Scientist: The binder covers a mostly helical patch, with a short stretch of loop, on a response regulator receiver protein from Opitutus terrae.

The target sequence is MKPAQPAPAAETQKSAVLLIDDEKPLLDVFTTALEPFYEVTTATSAREAEFILHKKAFKVVVADHLMPGGNGMNFLVRAREEYPHMQRILVTGYMKPEMLMRSVNEAALFRYLLKPVSLPELLKVIQEAVKVHDTAAAATR

The starting design, a 66-residue minibinder, is SMERQIEELAEVVAELIAENNIPKEEAEKIREKNADAFLRLTGIDDESIRERAIERMRELFEEMEQ

Co-folded model of the target and the binder:
């Protein structure tokens, strides 16, 4: 059994987070705030995000609901099936009753966030999602 | 409110700095980046309001270093 020492600094890697939104300036601001703590990857469409996910693993995905190439809820439902350990967060301007049912029954979202999303709210929800991911990963070993 | 969000930002940034064992010199730069990002997201154009928000965030960060 390995001792409980932290990994060497050279092997310490930031948790990988994927942000999906078609508003590039918004992604740039979020990236500036998050990148000191996380390895941030951005995508401006569902298609781009799917390409990225085939090449790299992420602990957390934050997806805008209305984006080119498909809606974010549908994307996250598929992401649950293909990447069940990745924590899924939806950002939306509205949450209709039908969407609320899908968020629980189909996507199993970690959280949904209503626009406008504040920076402290985004930072906190990602922090919590990473902890949930890491706890679940430890349990499956 | 904006003041509540500023307080929440300072708290979560301090938590993340501690969790990642970030050195004090680097932590100051990170706090500045997050303050700037926060203000950019609010869309506030009034310079006096922006200056007061920056000063308030600096005060909170200094208090959390105690």
């Amino acid at each position: 059994m390995k001792p409980a020492q932290p990994a060497p600094a050279a092997e310490t890697q930031k948790s990988a987070v994927l942000l999906i939104d078609d508003e590039k300036p918004l992604l740039d601001v979020f990236t500036t705030a998050l990148e000191p703590f996380y390895e941030v990857t951005t995508a401006t469409s569902a298609r781009e995000a799917e390409f990225i996910l085939h090449k790299k693993a992420f602990k957390v995905v934050v997806a805008d609901h209305l984006m080119p190439g498909g809606n974010g809820m549908n994307f996250l439902v598929r992401a649950r099936e293909e990447y069940p350990h990745m924590q899924r967060i939806l950002v939306t301007g509205y949450m209709k009753p039908e969407m609320l049912m899908r968020s629980v029954n189909e996507a199993a979202l970690f959280r949904y966030l209503l626009k406008p999303v504040s920076l402290p709210e985004l930072l906190k929800v990602i922090q919590e999602a990473v902890k949930v991911h890491d706890t679940a990963a430890a349990a499956t070993r | 409110s904006m003041e509540r969000q500023i307080e929440e930002l300072a708290e979560v940034v301090a938590e993340l700095i501690a969790e990642n064992n970030i050195p004090k010199e680097e932590a100051e730069k990170i706090r500045e980046k997050n303050a700037d990002a926060f203000l950019r997201l609010t869309g506030i154009d009034d310079e006096s309001i922006r200056e007061r928000a920056i000063e308030r965030m600096r005060e909170l960060f200094e208090e959390m270093e105690q």

How do they meet?

Colleague: The binder's first helix lies along the target's Leu119, Pro120, Leu123, Lys124, Gln127 and Lys131. Its second helix covers the target's Val29, Phe30 and Ala33, and both reach the loop carrying Pro36 and Phe37. All structures here are modeled, so every effect on binding is a prediction, not a measurement.

Scientist: With the starting design as the reference, what happens when the binder takes Leu9 to Phe, Ile22 to Val and Asn34 to Ile?

Colleague: That variant ranks far worse. In the first helix, Phe9 keeps the target's Pro120 but loses Leu119. The shorter Val22, in the binder's loop, lets go of the target's Phe37. In the second helix, Ile34 touches Phe37 but gives up asparagine's hydrogen bond to the backbone of the target's Ala33. The binder's Phe38 also leaves Leu119 and Pro120. No single mutation can be blamed.

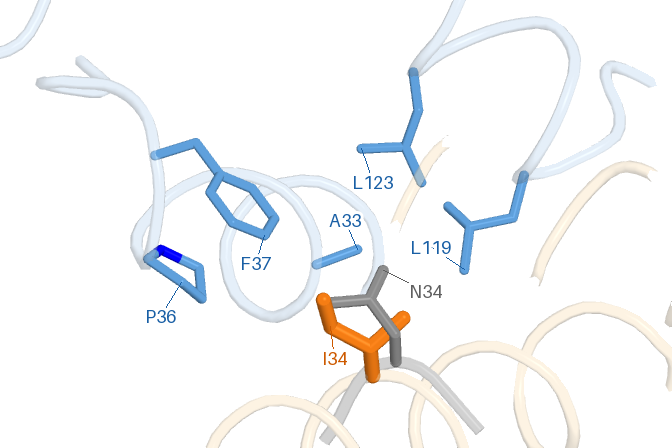
Binder Asn34 to Ile near target Ala33, Phe37 and Leu119, with the old side chain gray, the new one orange and target residues blue. These views use one predicted model apiece and draw its polar contacts as dashes; the text follows the consensus of the predictions, so the two can differ.

Scientist: What about Gln5 to Val, Glu19 to Asp and Asn34 to Leu?

Colleague: Together they are predicted to be neutral, and the reference stays. In the first helix, Val5 rests on the target's Pro120, which glutamine only grazed. The shorter Asp19 keeps the hydrogen bond to the target's Gln127 but loses the salt bridge to Lys131. Leu34 trades its hydrogen bond for nonpolar contact with the target's Leu119, staying beside Ala33. Gains and losses may cancel.

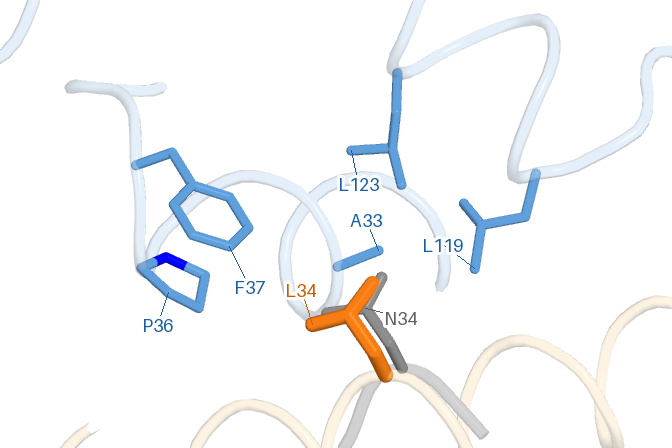
Binder Asn34 to Leu, with target Ala33, Phe37 and Leu119.

Scientist: And Glu15 to Met, Leu16 to Val and Glu19 to Arg, all in the first helix?

Colleague: Computed binding goes down sharply, and the variant has no reliable placement on the target. In the reference, the glutamates pair with the target's Lys124 and Lys131 and hydrogen-bond to Gln127, while Leu16 nestles against Phe37, Leu123 and Gln127. Removing both negative charges, adding a positive one near a lysine and shortening the leucine could each contribute.

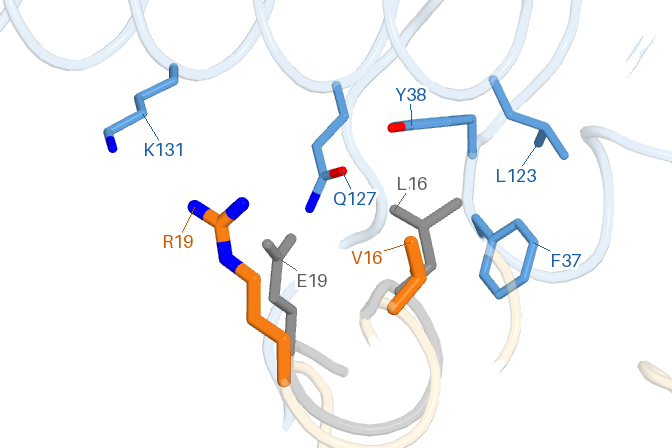
Binder Leu16 to Val and Glu19 to Arg, with target Phe37, Leu123, Gln127 and Lys131.

Scientist: What does Val13 to Thr do in that same helix?

Colleague: It ranks better and becomes the reference. Threonine resembles valine in shape, with a hydroxyl replacing a methyl, and both only brush the target's Phe37 and Leu123. Elsewhere, the binder's Asn34 loses its hydrogen bond, and its Phe38 loses contact with the target's Leu119 and Pro120. The contacts don't explain the gain.

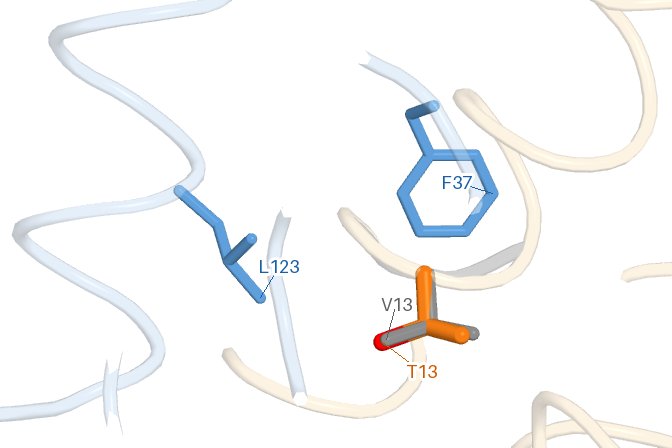
Binder Val13 to Thr, with target Phe37 and Leu123.

Scientist: With Thr13 carried forward, how does Asn21 to Gly fare?

Colleague: It is predicted to be harmless but no help, so it isn't kept. Neither residue makes lasting contact with the target from this spot in the binder's loop, and loops often accommodate glycine.

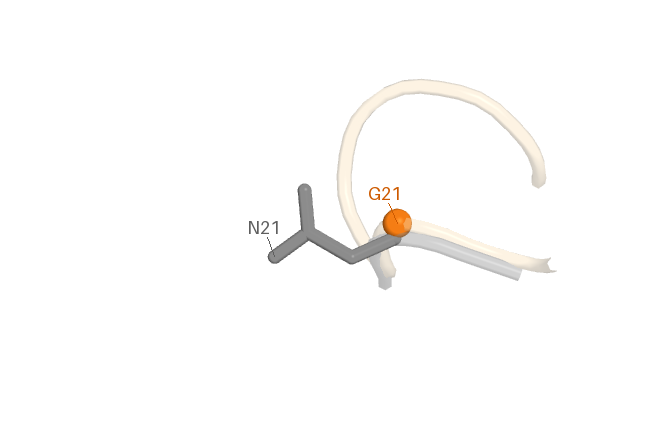
Binder Asn21 to Gly, with no target residue close enough to be drawn.

Scientist: What about Leu9 to Asp?

Colleague: That variant is less likely to bind, by the model. Leucine lies against the target's Leu119 and Pro120, whereas aspartate reaches only Pro120. The binder's Phe38 regains both, but its Asn34 leaves the target's Ala33. A short, charged side chain is probably a poor match for this nonpolar spot.

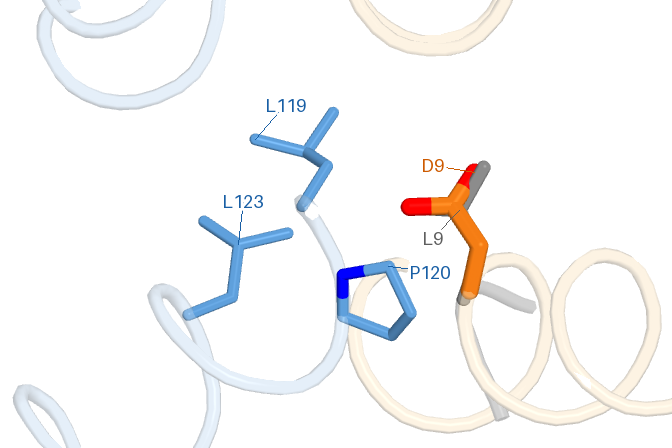
Binder Leu9 to Asp, with target Leu119, Pro120 and Leu123.

Scientist: And Ile22 to Phe, in the binder's loop?

Colleague: Computed binding hardly changes. In the current reference, isoleucine just skims the target's Pro36, while phenylalanine settles against the target's Phe37. The ring fits, but brings no evident advantage, so Ile22 stays.

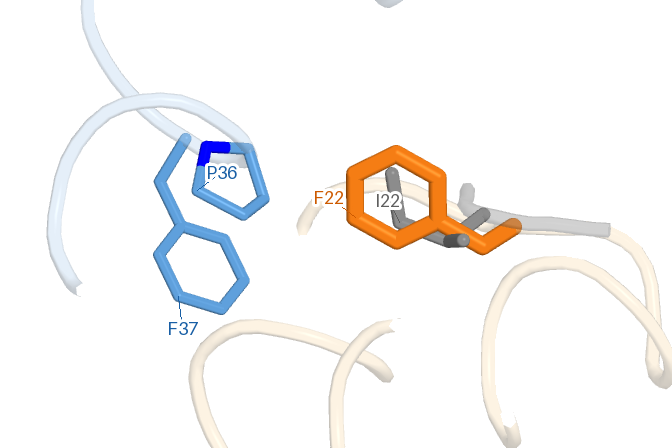
Binder Ile22 to Phe, with target Pro36 and Phe37.

Scientist: How does Glu8 to Ser compare?

Colleague: It ranks about level with the reference and isn't adopted. Both side chains touch the target's Pro120 from the first helix. Glutamate has no salt bridge to the target here, which may be why its charge and length are dispensable.

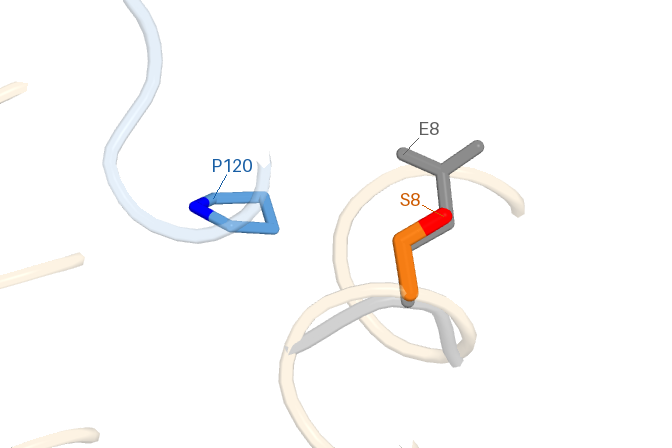
Binder Glu8 to Ser, with target Pro120.

Scientist: What happens with Leu9 to Ile?

Colleague: The mutation is predicted to be deleterious. Isoleucine keeps the target's Leu119 and Pro120, and the binder's Val12 even gains Pro120, so lost contacts aren't the explanation. Isoleucine branches closer to the backbone and suits helices less well. Taken with the aspartate result, this suggests that position 9 needs leucine's shape as well as its nonpolar character.

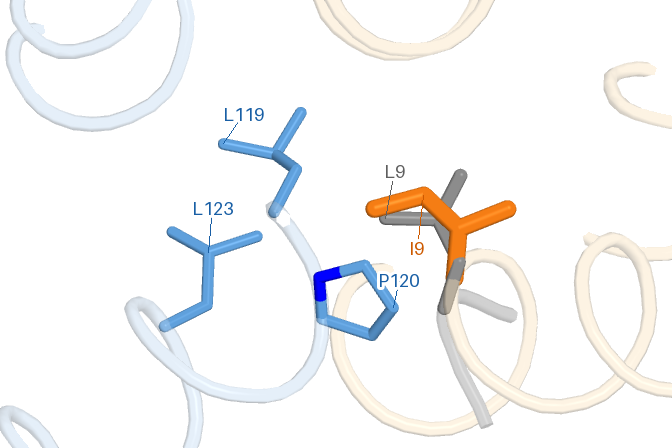
Binder Leu9 to Ile, with target Leu119, Pro120 and Leu123.

Scientist: Suppose the binder takes Leu16 to Ala, Ile30 to Leu and Ala37 to Arg?

Colleague: It becomes far less likely to bind, by the model, and no trustworthy arrangement of the complex emerges. Alanine removes most of the side chain that met the target's Phe37, Leu123 and Gln127. In the second helix, Ile30 lay against the target's Pro36 and Phe37, and the binder's Ala37 sat at the fringe of Val29, Ala33 and Leu119. A cavity at 16 and crowding by arginine are plausible causes, but neither is isolated.

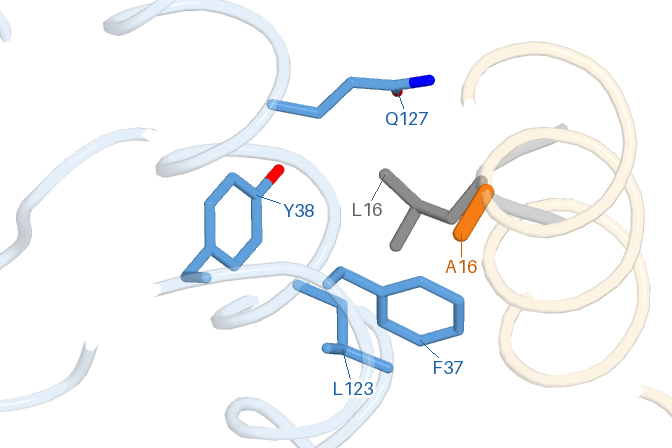
Binder Leu16 to Ala, with the variant laid onto the earlier design's pose, beside target Phe37, Tyr38, Leu123 and Gln127.

Scientist: What about Gln5 to Glu, Ile30 to Ser and Arg40 to Thr?

Colleague: The combination is predicted to be beneficial and becomes the reference. Glu5 remains at the margin of the target's Pro120. In the second helix, Ser30 still touches the target's Pro36 and Phe37, and Thr40 still touches Val29. The binder's Asn34 recovers its hydrogen bond to the target's Ala33 backbone, and the binder's Ala37 now rests on that alanine too. Smaller side chains may let this helix sit more snugly, though the credit belongs to the whole set.

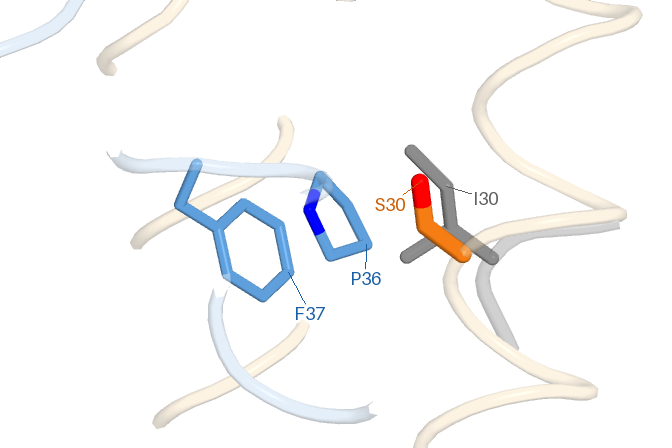
Binder Ile30 to Ser, with target Pro36 and Phe37.

Scientist: On top of those mutations, what does Ile17 to Val do?

Colleague: Its predicted effect is neutral, so the reference holds. Valine still reaches the target's Phe37 from the first helix, and the binder's Lys33 picks up the target's Pro36. Isoleucine's extra carbon seems unnecessary.

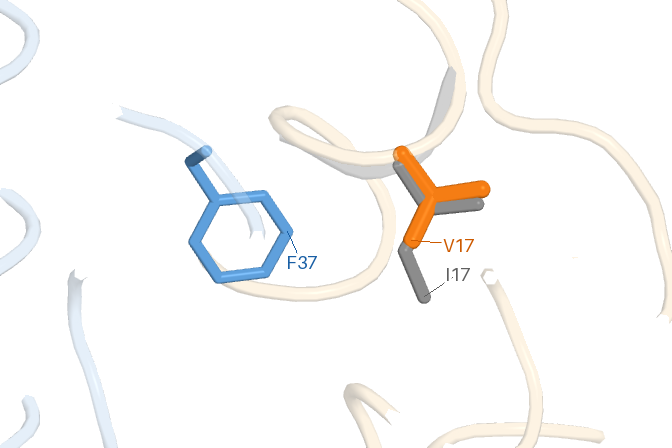
Binder Ile17 to Val, with target Phe37.

Scientist: And Asn34 to Val?

Colleague: Computed binding stays about the same, and asparagine is retained. Valine gives up the hydrogen bond and contact with the target's Ala33 and leans on Phe37 instead, while the binder's Lys33 again meets the target's Pro36. Nonpolar contact can apparently stand in for that bond, so its loss alone is unlikely to explain the earlier Ile34 variant.

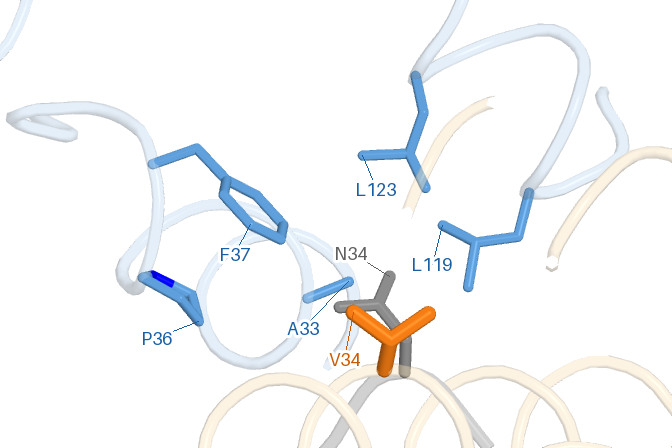
Binder Asn34 to Val, with target Ala33, Pro36 and Phe37.

Scientist: How about Leu41 to Ile, in the second helix?

Colleague: The variant ranks no better and no worse, so leucine stays. Either side chain covers the target's Val29, Phe30 and Leu119. This hydrophobic patch seems less particular about branching than the one facing the binder's Leu9.

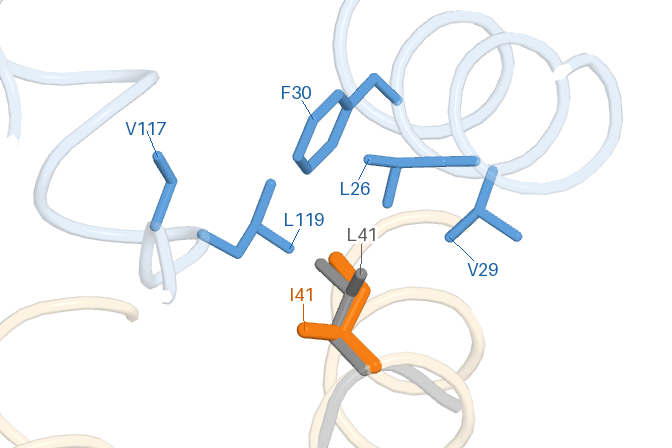
Binder Leu41 to Ile, with target Val29, Phe30 and Leu119.

Scientist: What comes of Glu5 to Asp, Leu16 to Ala and Phe38 to Leu?

Colleague: Together they are predicted to be harmful. Binder positions 5 and 38 remain only loosely in touch with the target's Pro120 and Leu119, respectively. Ala16 keeps the target's Phe37 but loses Leu123 and Gln127, and the binder's Glu15 loses its salt bridge to Lys124 and hydrogen bond to Gln127. Leucine may help seat its polar neighbor, although the accompanying mutations leave that uncertain.

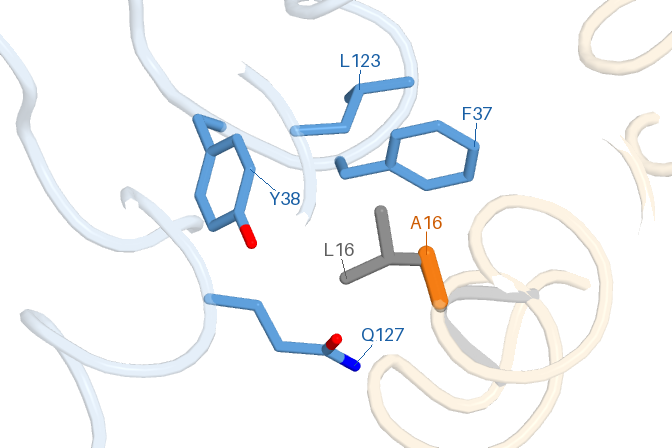
Binder Leu16 to Ala, with target Phe37, Tyr38, Leu123 and Gln127.

Scientist: What about the binder's Lys33 to Glu?

Colleague: Computed binding goes down steeply. From the second helix, lysine touches the target's Thr32 and forms a salt bridge with its Glu35. Glutamate keeps the Thr32 contact but loses the bridge. It also puts like charges near each other, which probably adds to the cost.

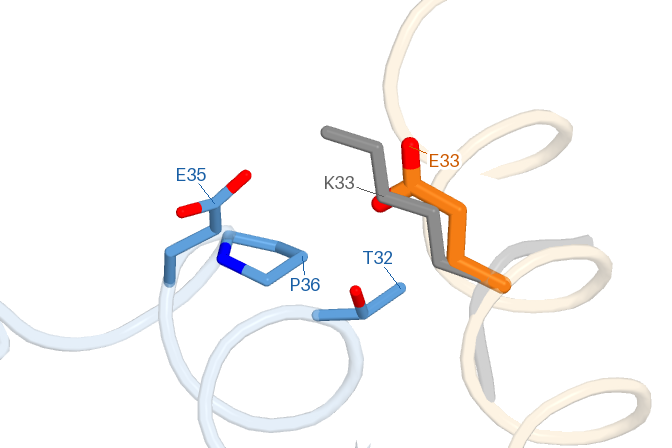
Binder Lys33 to Glu, with target Thr32, Glu35 and Pro36.

Scientist: And Leu16 to Glu?

Colleague: It ranks much worse. Glutamate still touches the target's Phe37 and Gln127 and gains a hydrogen bond to Tyr38, but loses Leu123. The binder's Glu15 also loses its hydrogen bond to Gln127. The new bond probably cannot repay the cost of partly burying a charge where leucine fitted. Along with the valine and alanine variants, this points to a need for nonpolar bulk.

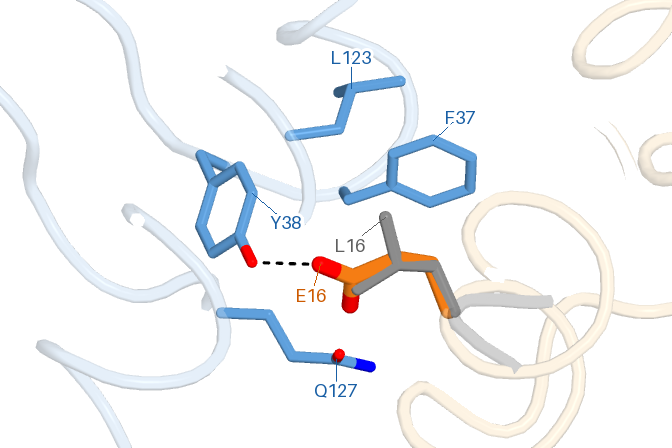
Binder Leu16 to Glu, with target Phe37, Tyr38, Leu123 and Gln127.

Scientist: Which design comes out best overall?

Colleague: The one carrying Gln5 to Glu, Val13 to Thr, Ile30 to Ser and Arg40 to Thr. It ranks better than the start, and its interface is predicted with confidence.

Its sequence is SMEREIEELAEVTAELIAENNIPKEEAEKSREKNADAFLTLTGIDDESIRERAIERMRELFEEMEQ

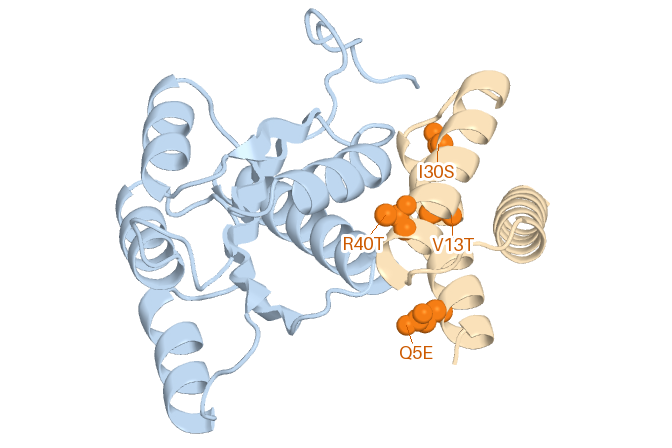
The whole final complex, with the target pale blue, the binder pale orange and side chains that differ from the start as orange spheres.

Scientist: So what does this target want from a binder?

Colleague: The predictions favor a nonpolar center with matched charges around it. The binder's Leu9 covers the target's Leu119 and Pro120, and its Leu16 sits between Phe37 and Leu123. At binder position 41, leucine or isoleucine suits the target's Val29, Phe30 and Leu119. The binder's Lys33 pairs with the target's Glu35. Its Glu15 and Glu19 face the target's Lys124, Gln127 and Lys131, though neither is mutated alone.

Threonine is favored at binder position 13, as are Ser30 and Thr40 in combination with Glu5. Positions 8, 17, 21, 22 and 34 each tolerate a substitution. The predictions argue against a negative charge at binder positions 9, 16 or 33, against isoleucine at 9 and, less directly, against shrinking Leu16.